Student: The target is an archaeal glutaredoxin domain-containing protein: MRPIGFLKDDSVTMTAQTVRAQTKPLKRYWRLKTLEKFQQLLEECETDFLLFTQTVCPYCTLAKRTLDWKGLTYTVVNFDHEGDLRFDVVRETGHRTVPICYDIRGDEPIFVGGSDHLLKYL

The starting binder is a nanobody: QVQLQESGGGLVQAGGSLRLSCAASGNTSGDLLVGWYRQAPGKEREFVAGIFETLSLYADSVKGRFTISRDNAKNTVYLQMNSLKPEDTAVYYCAAVDLQTDEEYWGQGTQVTVSS

Modelled complex:
Amino acid sequence: MRPIGFLKDDSVTMTAQTVRAQTKPLKRYWRLKTLEKFQQLLEECETDFLLFTQTVCPYCTLAKRTLDWKGLTYTVVNFDHEGDLRFDVVRETGHRTVPICYDIRGDEPIFVGGSDHLLKYL
Amino acid sequence: QVQLQESGGGLVQAGGSLRLSCAASGNTSGDLLVGWYRQAPGKEREFVAGIFETLSLYADSVKGRFTISRDNAKNTVYLQMNSLKPEDTAVYYCAAVDLQTDEEYWGQGTQVTVSS
């Protein structure tokens, strides 16, 4: 029933030891799947830039307009629509706020940072 | 609604300087991204410079010669244009974006003519 072994009524629960063994691989599997989605977005992006945003985001608007000013194209991935993706992107970049900006123009994606980094980068 | 009024255009000799002003009025309490564009005869409108708070961005053709700045007390953005060249001749437009609403506003334009 549970890992401490006192409750032998198993009609509705698994043991905590069994539950932990199953949830750890599932959490790692889920993280690997969302990391693959993040990497796929970077690899498949055909625009000059890729932006990770959220719905109410004035600095995301600043990033979009800055790219418009330079005549650069961009793809928007909204974290409010891709909830599980945010954790992996933040973990990979170390950047906790939106927007998170990538330059896709070269052979490899370049992490640029937020809007203040983007303005200096351009 | 935001209204933009440009001023400071005129005729100047090559190597000279001008300062353009863009005064914003109306509902200006939001986060405004303000920029300058220019359009020479027979050419497409092109970006010149933009400012948000202390962050500024310049077209490559004007870096080092033009400086954009903001006076928040006057709700006015300036474009200091130094070392002017005949190719800087254009109508200069002020534009603003309300970053909260993504709404865009344009001024009427001011002529800058640089003679050789």

Where do they meet?

Tutor: On a mostly helical patch that includes target Tyr59, Leu62, Arg65, Trp69, Lys70 and Leu119. Numbering is sequential along each chain, with no antibody scheme. Every structure and outcome here is computed, not measured. Each design mutates the best binder so far, called the parent, and is compared with it.

Student: Binder Leu99, in CDR3, packs against target Pro58, Thr61 and Leu62. Is Leu99→Met predicted to weaken the interaction?

Tutor: Yes, it weakens the predicted interaction, and no reliable pose emerges. Methionine is also hydrophobic, but its flexible, unbranched chain may fit this spot less snugly.

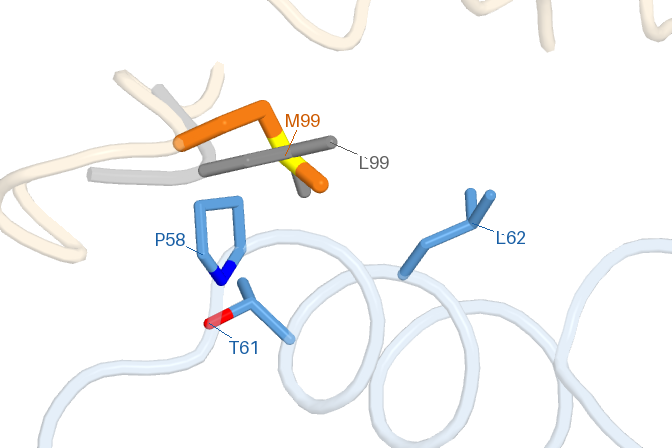
Leu99→Met near target Pro58, Thr61 and Leu62, with the old side chain gray, the new one orange and target residues blue. Only one of the repeated predictions is pictured each time, with dashes for its possible hydrogen bonds; the text goes by what most predictions agree on, which may be fewer bonds.

Student: Binder Glu53, in CDR2, only grazes target Tyr59. Is Glu53→Ile expected to sacrifice binding strength?

Tutor: No, predicted strength is preserved, though without a gain the parent stays. Isoleucine also just grazes Tyr59, while binder Leu57 picks up target Thr66. The negative charge seems dispensable.

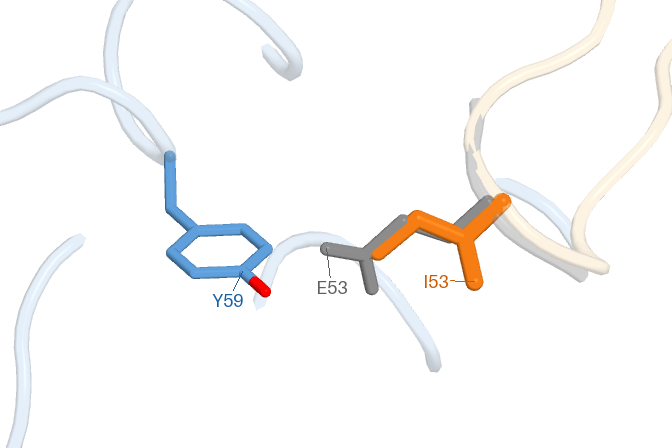
Glu53→Ile beside target Tyr59.

Student: Binder Asp102, in CDR3, makes a salt bridge and a backbone hydrogen bond with target Arg65. Claim: the Asp102→Tyr variant and the parent bind about equally in the model. True or false?

Tutor: False; the variant is predicted to bind worse, and its placement is uncertain. A bulky neutral ring cannot form a salt bridge, which probably explains the loss.

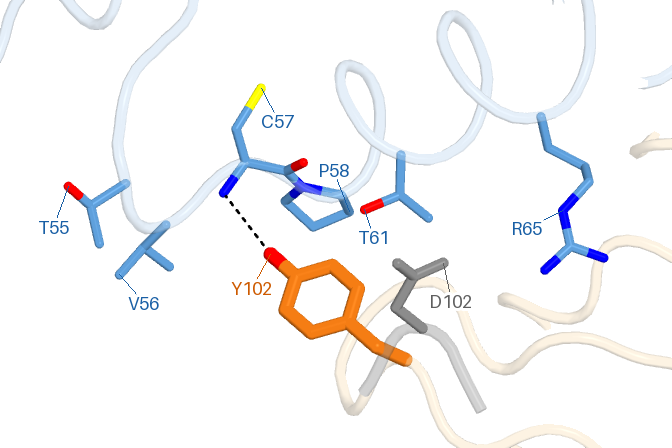
Asp102→Tyr with target Cys57, Pro58, Thr61 and Arg65.

Student: Binder Val97, also in CDR3, rests against target Arg65. Does Val97→Ile weaken the modelled interaction?

Tutor: No, it is essentially unaffected, so we keep valine. Isoleucine holds the same contact, and binder Gln100 now touches target Pro58. There appears to be room for one more carbon.

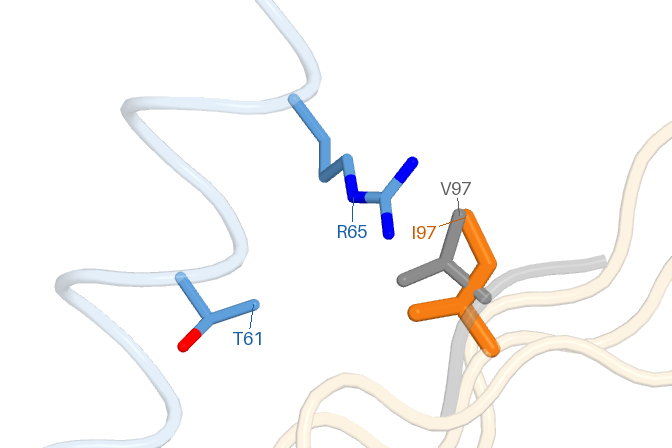
Val97→Ile near target Thr61 and Arg65.

Student: In CDR2, binder Phe52 lies against target Tyr59 and Leu62, and binder Leu57 against target Trp69, Lys70 and Leu122. Do Phe52→Arg and Leu57→Gln together sacrifice predicted strength?

Tutor: Yes, they do, and the model cannot place the binder confidently. Both put polar groups against largely hydrophobic surfaces, a plausible cost, but either could be responsible.

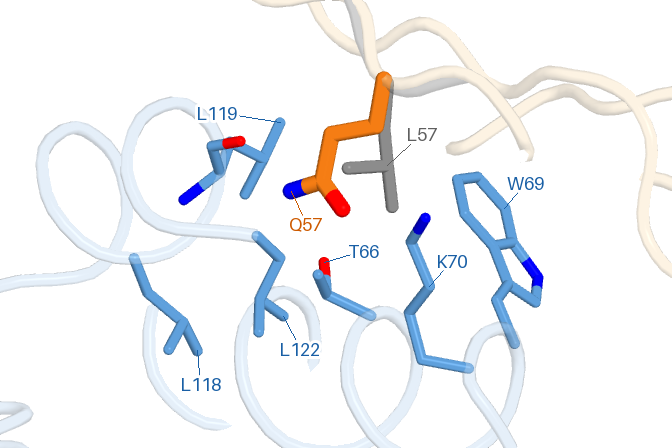
Leu57→Gln laid onto the parent's pose, near target Trp69, Lys70 and Leu122.

Student: Binder Leu33, in CDR1, touches target Leu62, Arg65 and Trp69. True or false: the Leu33→Asn variant should bind about as well as the parent?

Tutor: False; predicted binding is worse, with no dependable pose. Asparagine is close to leucine in size, but its amide is probably a poor match for the nonpolar surfaces at the middle of the site.

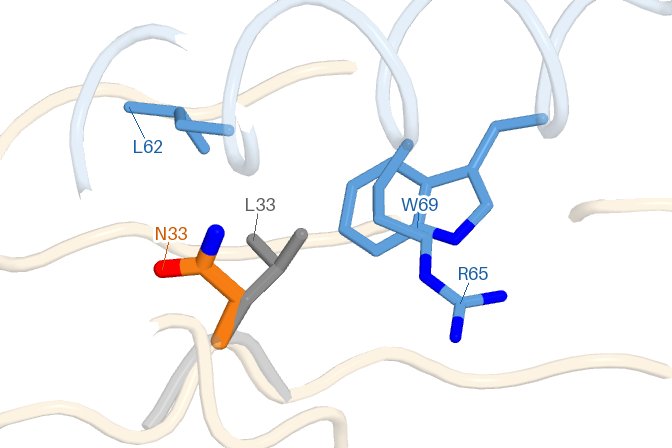
Leu33→Asn laid onto the parent's pose, near target Leu62, Arg65 and Trp69.

Student: Take that same binder leucine along with Phe52, which contacts target Tyr59 and Leu62. Are Leu33→Pro and Phe52→Tyr predicted to weaken the interaction?

Tutor: Yes, the computed interaction weakens and the pose becomes unreliable. Proline shortens the side chain and constrains the backbone, while tyrosine adds a hydroxyl to accommodate. Their effects cannot be separated here.

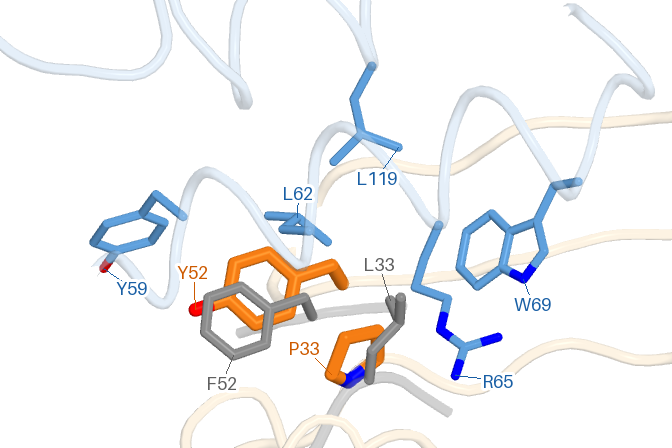
Leu33→Pro and Phe52→Tyr with target Tyr59, Leu62, Arg65 and Trp69.

Student: Binder Gly50, in CDR2, brushes target Trp69, which binder Leu57 packs against along with Lys70 and Leu122. Do Gly50→Asn and Leu57→Tyr cost binding strength in the model?

Tutor: Yes, modelled strength falls, and no convincing complex forms. Both add bulk near target Trp69, so crowding by one or both is a reasonable guess.

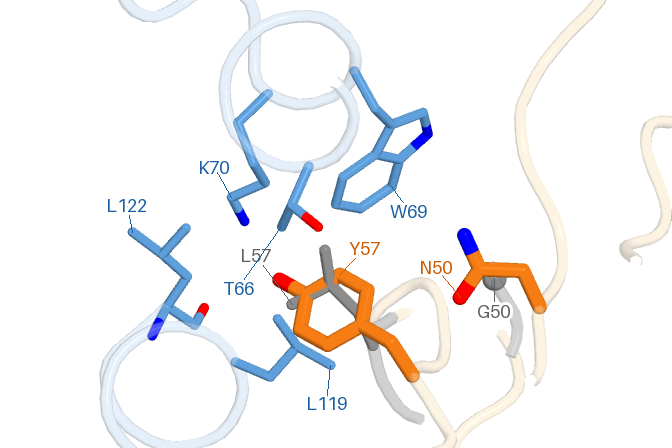
Gly50→Asn and Leu57→Tyr with target Thr66, Trp69, Lys70 and Leu122.

Student: Now Gly50→Arg, at the edge of target Trp69, comes with Leu99→Tyr, where the leucine meets target Pro58, Thr61 and Leu62. Claim: predicted binding is about equal to the parent's. True or false?

Tutor: False; the variant fares worse, and its position is unresolved. Either larger side chain might not fit, and methionine has already suggested that binder position 99 is selective.

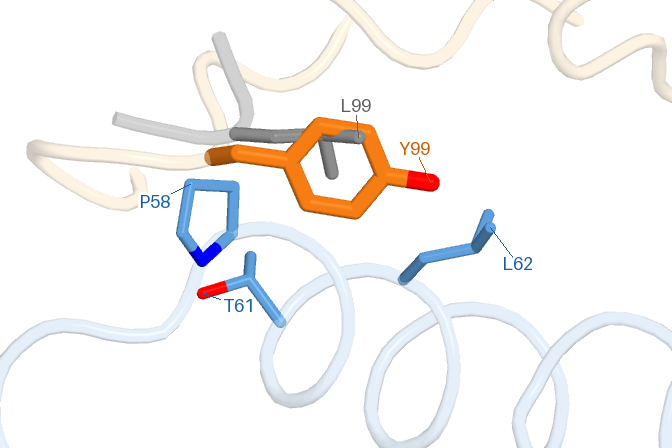
Leu99→Tyr laid onto the parent's pose, near target Pro58, Thr61 and Leu62.

Student: Binder Leu55, in CDR2, leans on target Asp116 and Leu119. Is Leu55→Asn expected to weaken the interaction?

Tutor: No, the predicted interaction is essentially unaffected, and the parent stands. Asparagine keeps the Leu119 contact and gives up Asp116. The same swap hurt at binder position 33, so position 55 seems more tolerant of polarity.

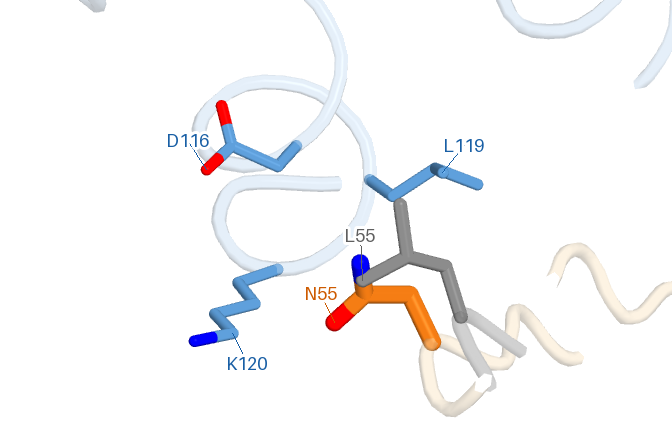
Leu55→Asn near target Asp116, Leu119 and Lys120.

Student: Binder Gly35, in CDR1, has no lasting contact with the target. Does Gly35→Val sacrifice predicted strength?

Tutor: No, predicted strength improves, and this becomes the parent. Valine packs against target Trp69, perhaps filling a gap. Elsewhere, binder Glu53 gains a hydrogen bond to target Tyr59, binder Leu57 trades target Leu122 for Thr66, and binder Leu33 loses target Arg65. Those shifts may contribute too.

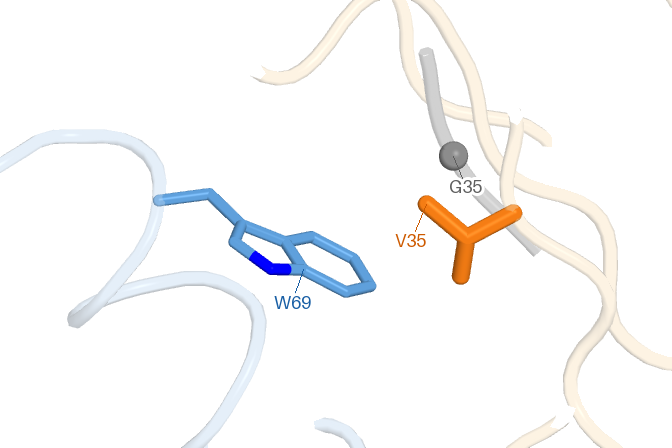
Gly35→Val beside target Trp69.

Student: In this parent, binder Phe52 contacts target Tyr59 and Leu62, and binder Leu55 contacts target Asp116. True or false: with Phe52→His and Leu55→Ile, modelled binding stays about equal?

Tutor: False; it is predicted to be far worse, without a trustworthy pose. Since position 55 tolerated asparagine, I suspect the smaller, more polar ring at 52, but neither mutation is isolated.

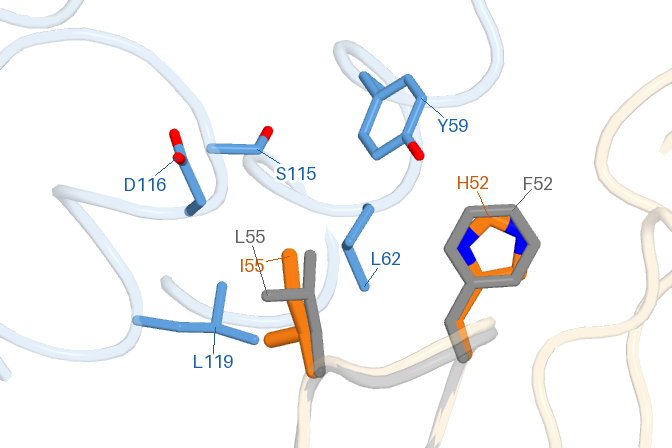
Phe52→His and Leu55→Ile laid onto the parent's pose, near target Tyr59, Leu62, Asp116 and Leu119.

Student: Next come Glu53→Arg, Leu55→His, Ser56→Gly and Asp98→Val. In the binder, Glu53 hydrogen-bonds to target Tyr59, Leu55 touches target Asp116, Ser56 skims target Leu119, and Asp98 makes no steady contact. Does the set weaken the computed interaction?

Tutor: No, the computed interaction tightens, and all four carry forward. Arg53 keeps the bond to target Tyr59, His55 packs against target Leu119 and Lys120, and Gly56 and Val98 make no persistent contact. Binder Leu33 regains target Arg65, and binder Leu57 regains target Leu122. CDR2 may be better seated, but no single mutation can take the credit.

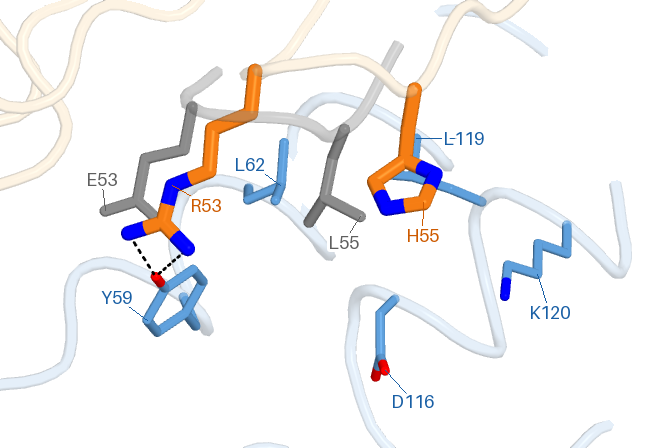
Glu53→Arg and Leu55→His with target Tyr59, Asp116, Leu119 and Lys120.

Student: Binder Val35 packs against target Trp69, and binder Glu104, in CDR3, both packs and forms a salt bridge with target Arg65. Are Val35→Gly and Glu104→Tyr predicted to sacrifice strength?

Tutor: No, predicted strength improves greatly, making this the parent. Tyr104 lies against Arg65, and the restored Gly35 hardly touches Trp69. Target Lys70 loses its contact with binder Leu57 and its salt bridge with binder Asp60, and binder Val97 eases off Arg65.

Student: How can losing contacts help?

Tutor: The contacts alone don't explain it. An aromatic ring can pair well with arginine, and binder Asp102 still supplies a countercharge. Valine at 35 helped earlier, which makes tyrosine the likelier cause, but it is never tested alone.

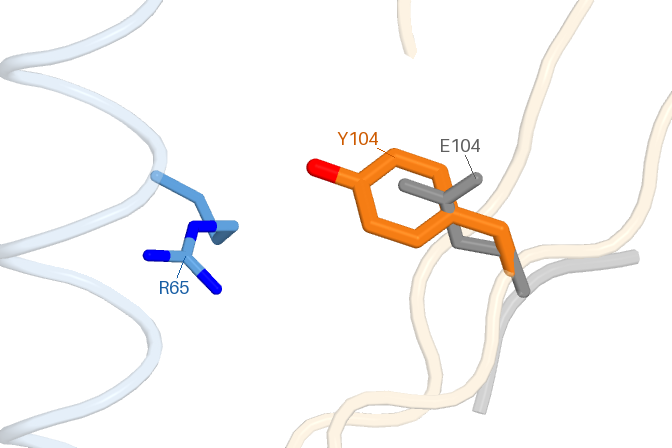
Glu104→Tyr beside target Arg65.

Student: Binder Asp31 lightly touches target Tyr59, and binder Val34, Gly50 and Ile51 lightly touch target Trp69. Claim: Asp31→Glu, Val34→Ile, Gly50→Asn and Ile51→Pro together leave predicted binding about equal. True or false?

Tutor: False; predicted binding is far worse, and the model settles on no clear pose. Proline could distort the start of CDR2, or asparagine could crowd target Trp69. Four simultaneous mutations leave the cause open.

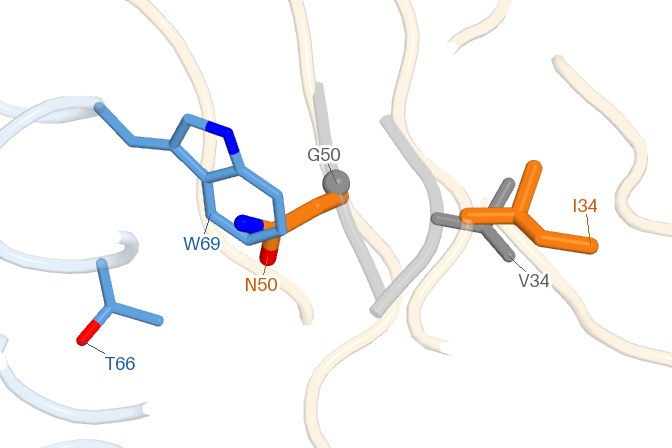
Gly50→Asn and Val34→Ile laid onto the parent's pose, near target Thr66 and Trp69.

Student: Binder Arg53 hydrogen-bonds to target Tyr59. Binder Leu99 packs against target Pro58, Thr61 and Leu62, with a backbone hydrogen bond to Thr61. Do Arg53→Tyr and Leu99→Gly weaken the modelled interaction?

Tutor: Yes, it weakens sharply, and confidence in the pose is lost. Glycine removes the side chain that does that packing and may loosen CDR3. It is the stronger suspect, as position 53 has accepted varied residues, though tyrosine may contribute.

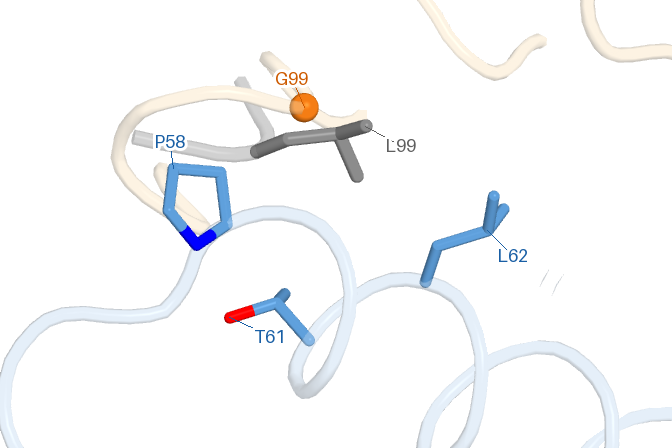
Leu99→Gly laid onto the parent's pose, near target Pro58, Thr61 and Leu62.

Student: Binder Asp102 now touches target Thr61 as well as forming its salt bridge with target Arg65. Does Asp102→Glu sacrifice expected strength?

Tutor: Yes, predicted strength drops. Glutamate packs against Thr61 and hydrogen-bonds to it, but the salt bridge disappears, as does binder Leu99's backbone bond to Thr61. The extra carbon apparently puts the same charge in a less useful place.

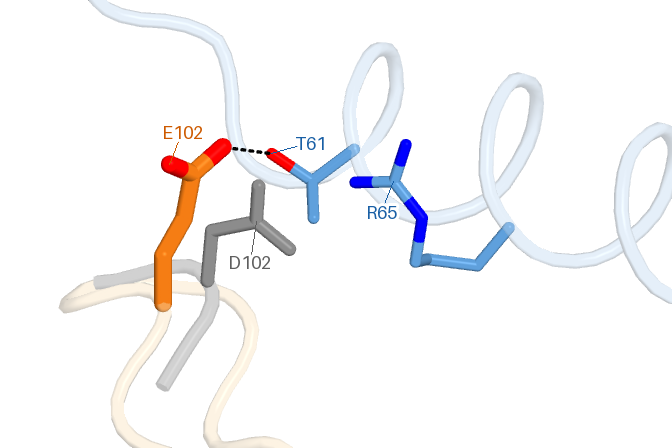
Asp102→Glu with target Thr61 and Arg65.

Student: Binder Val97 now only brushes target Thr61 and Arg65. True or false: the Val97→His variant and the parent are predicted to bind about equally?

Tutor: False; the variant comes out worse. Histidine packs against Arg65, and binder Asp31 gains a hydrogen bond to target Tyr59. However, binder His55 loses its bond to the backbone of target Leu119, and target Thr61 loses both Leu99's backbone bond and Asp102's packing. The ring may nudge the binder out of position in a way isoleucine did not.

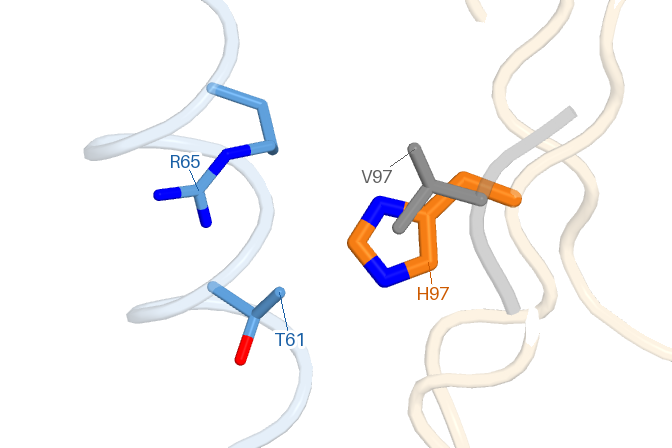
Val97→His near target Thr61 and Arg65.

Student: Binder Leu33 sits against target Leu62, Arg65 and Trp69. Is Leu33→Ile predicted to weaken the interaction?

Tutor: Yes, the predicted interaction is weaker. Isoleucine keeps Leu62 and Trp69 but loses Arg65, and binder Leu99 swaps target Thr61 for Tyr59. Moving the branch toward the backbone seems enough to disturb the fit.

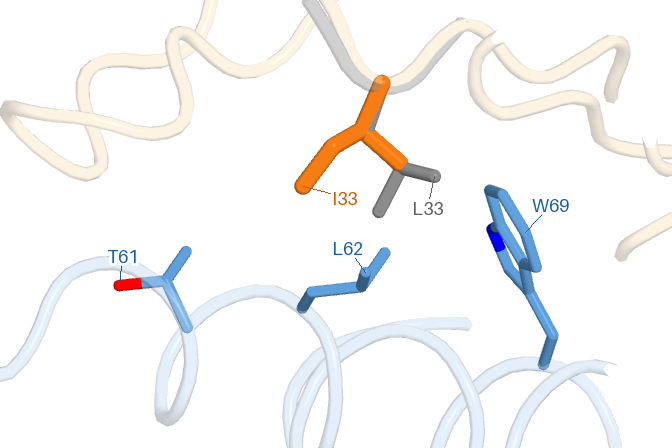
Leu33→Ile with the parent laid onto the new pose, near target Thr61, Leu62 and Trp69.

Student: Which design is best overall?

Tutor: The one carrying Glu53→Arg, Leu55→His, Ser56→Gly, Asp98→Val and Glu104→Tyr, with position 35 back at glycine. It has a confident modelled interface and is predicted to bind far better than the start.

Its sequence is: QVQLQESGGGLVQAGGSLRLSCAASGNTSGDLLVGWYRQAPGKEREFVAGIFRTHGLYADSVKGRFTISRDNAKNTVYLQMNSLKPEDTAVYYCAAVVLQTDEYYWGQGTQVTVSS

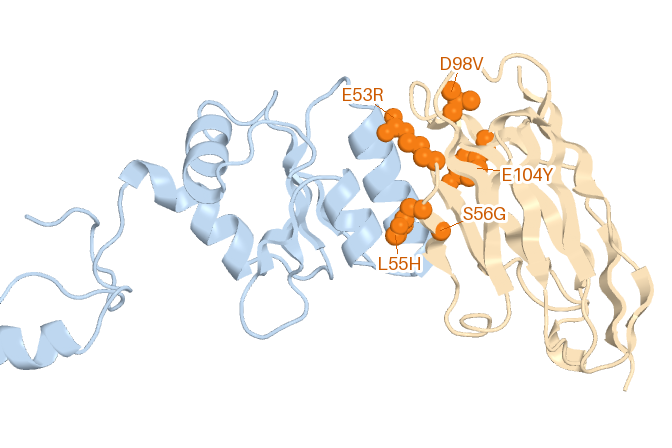
The final complex, with the target pale blue, the binder pale orange and side chains that differ from the start as orange spheres.

Student: So what does this target want from a binder?

Tutor: The predictions favor a closely fitted hydrophobic center. That means leucine at binder 33, against target Leu62, Arg65 and Trp69, and leucine at binder 99, against target Pro58, Thr61 and Leu62. Even similar side chains do worse there. Binder Phe52 and Leu57 extend the packing, though their replacements are only seen alongside other mutations. Binder framework residues Tyr37 and Phe47, never varied, flank target Trp69, and the backbone of binder Tyr58 hydrogen-bonds to target Lys70.

Around target Arg65, the predictions favor the short acid Asp102 and, less certainly, an aromatic ring at binder 104. Binder positions 53 and 55 are more forgiving, with arginine bonding to target Tyr59 and histidine to the backbone of target Leu119 in the best design.

They argue against polar or reshaped side chains in the center, a longer or neutral residue at binder 102, and histidine at 97. Enlarging binder Gly50 also looks risky, although every design that does so carries other mutations too.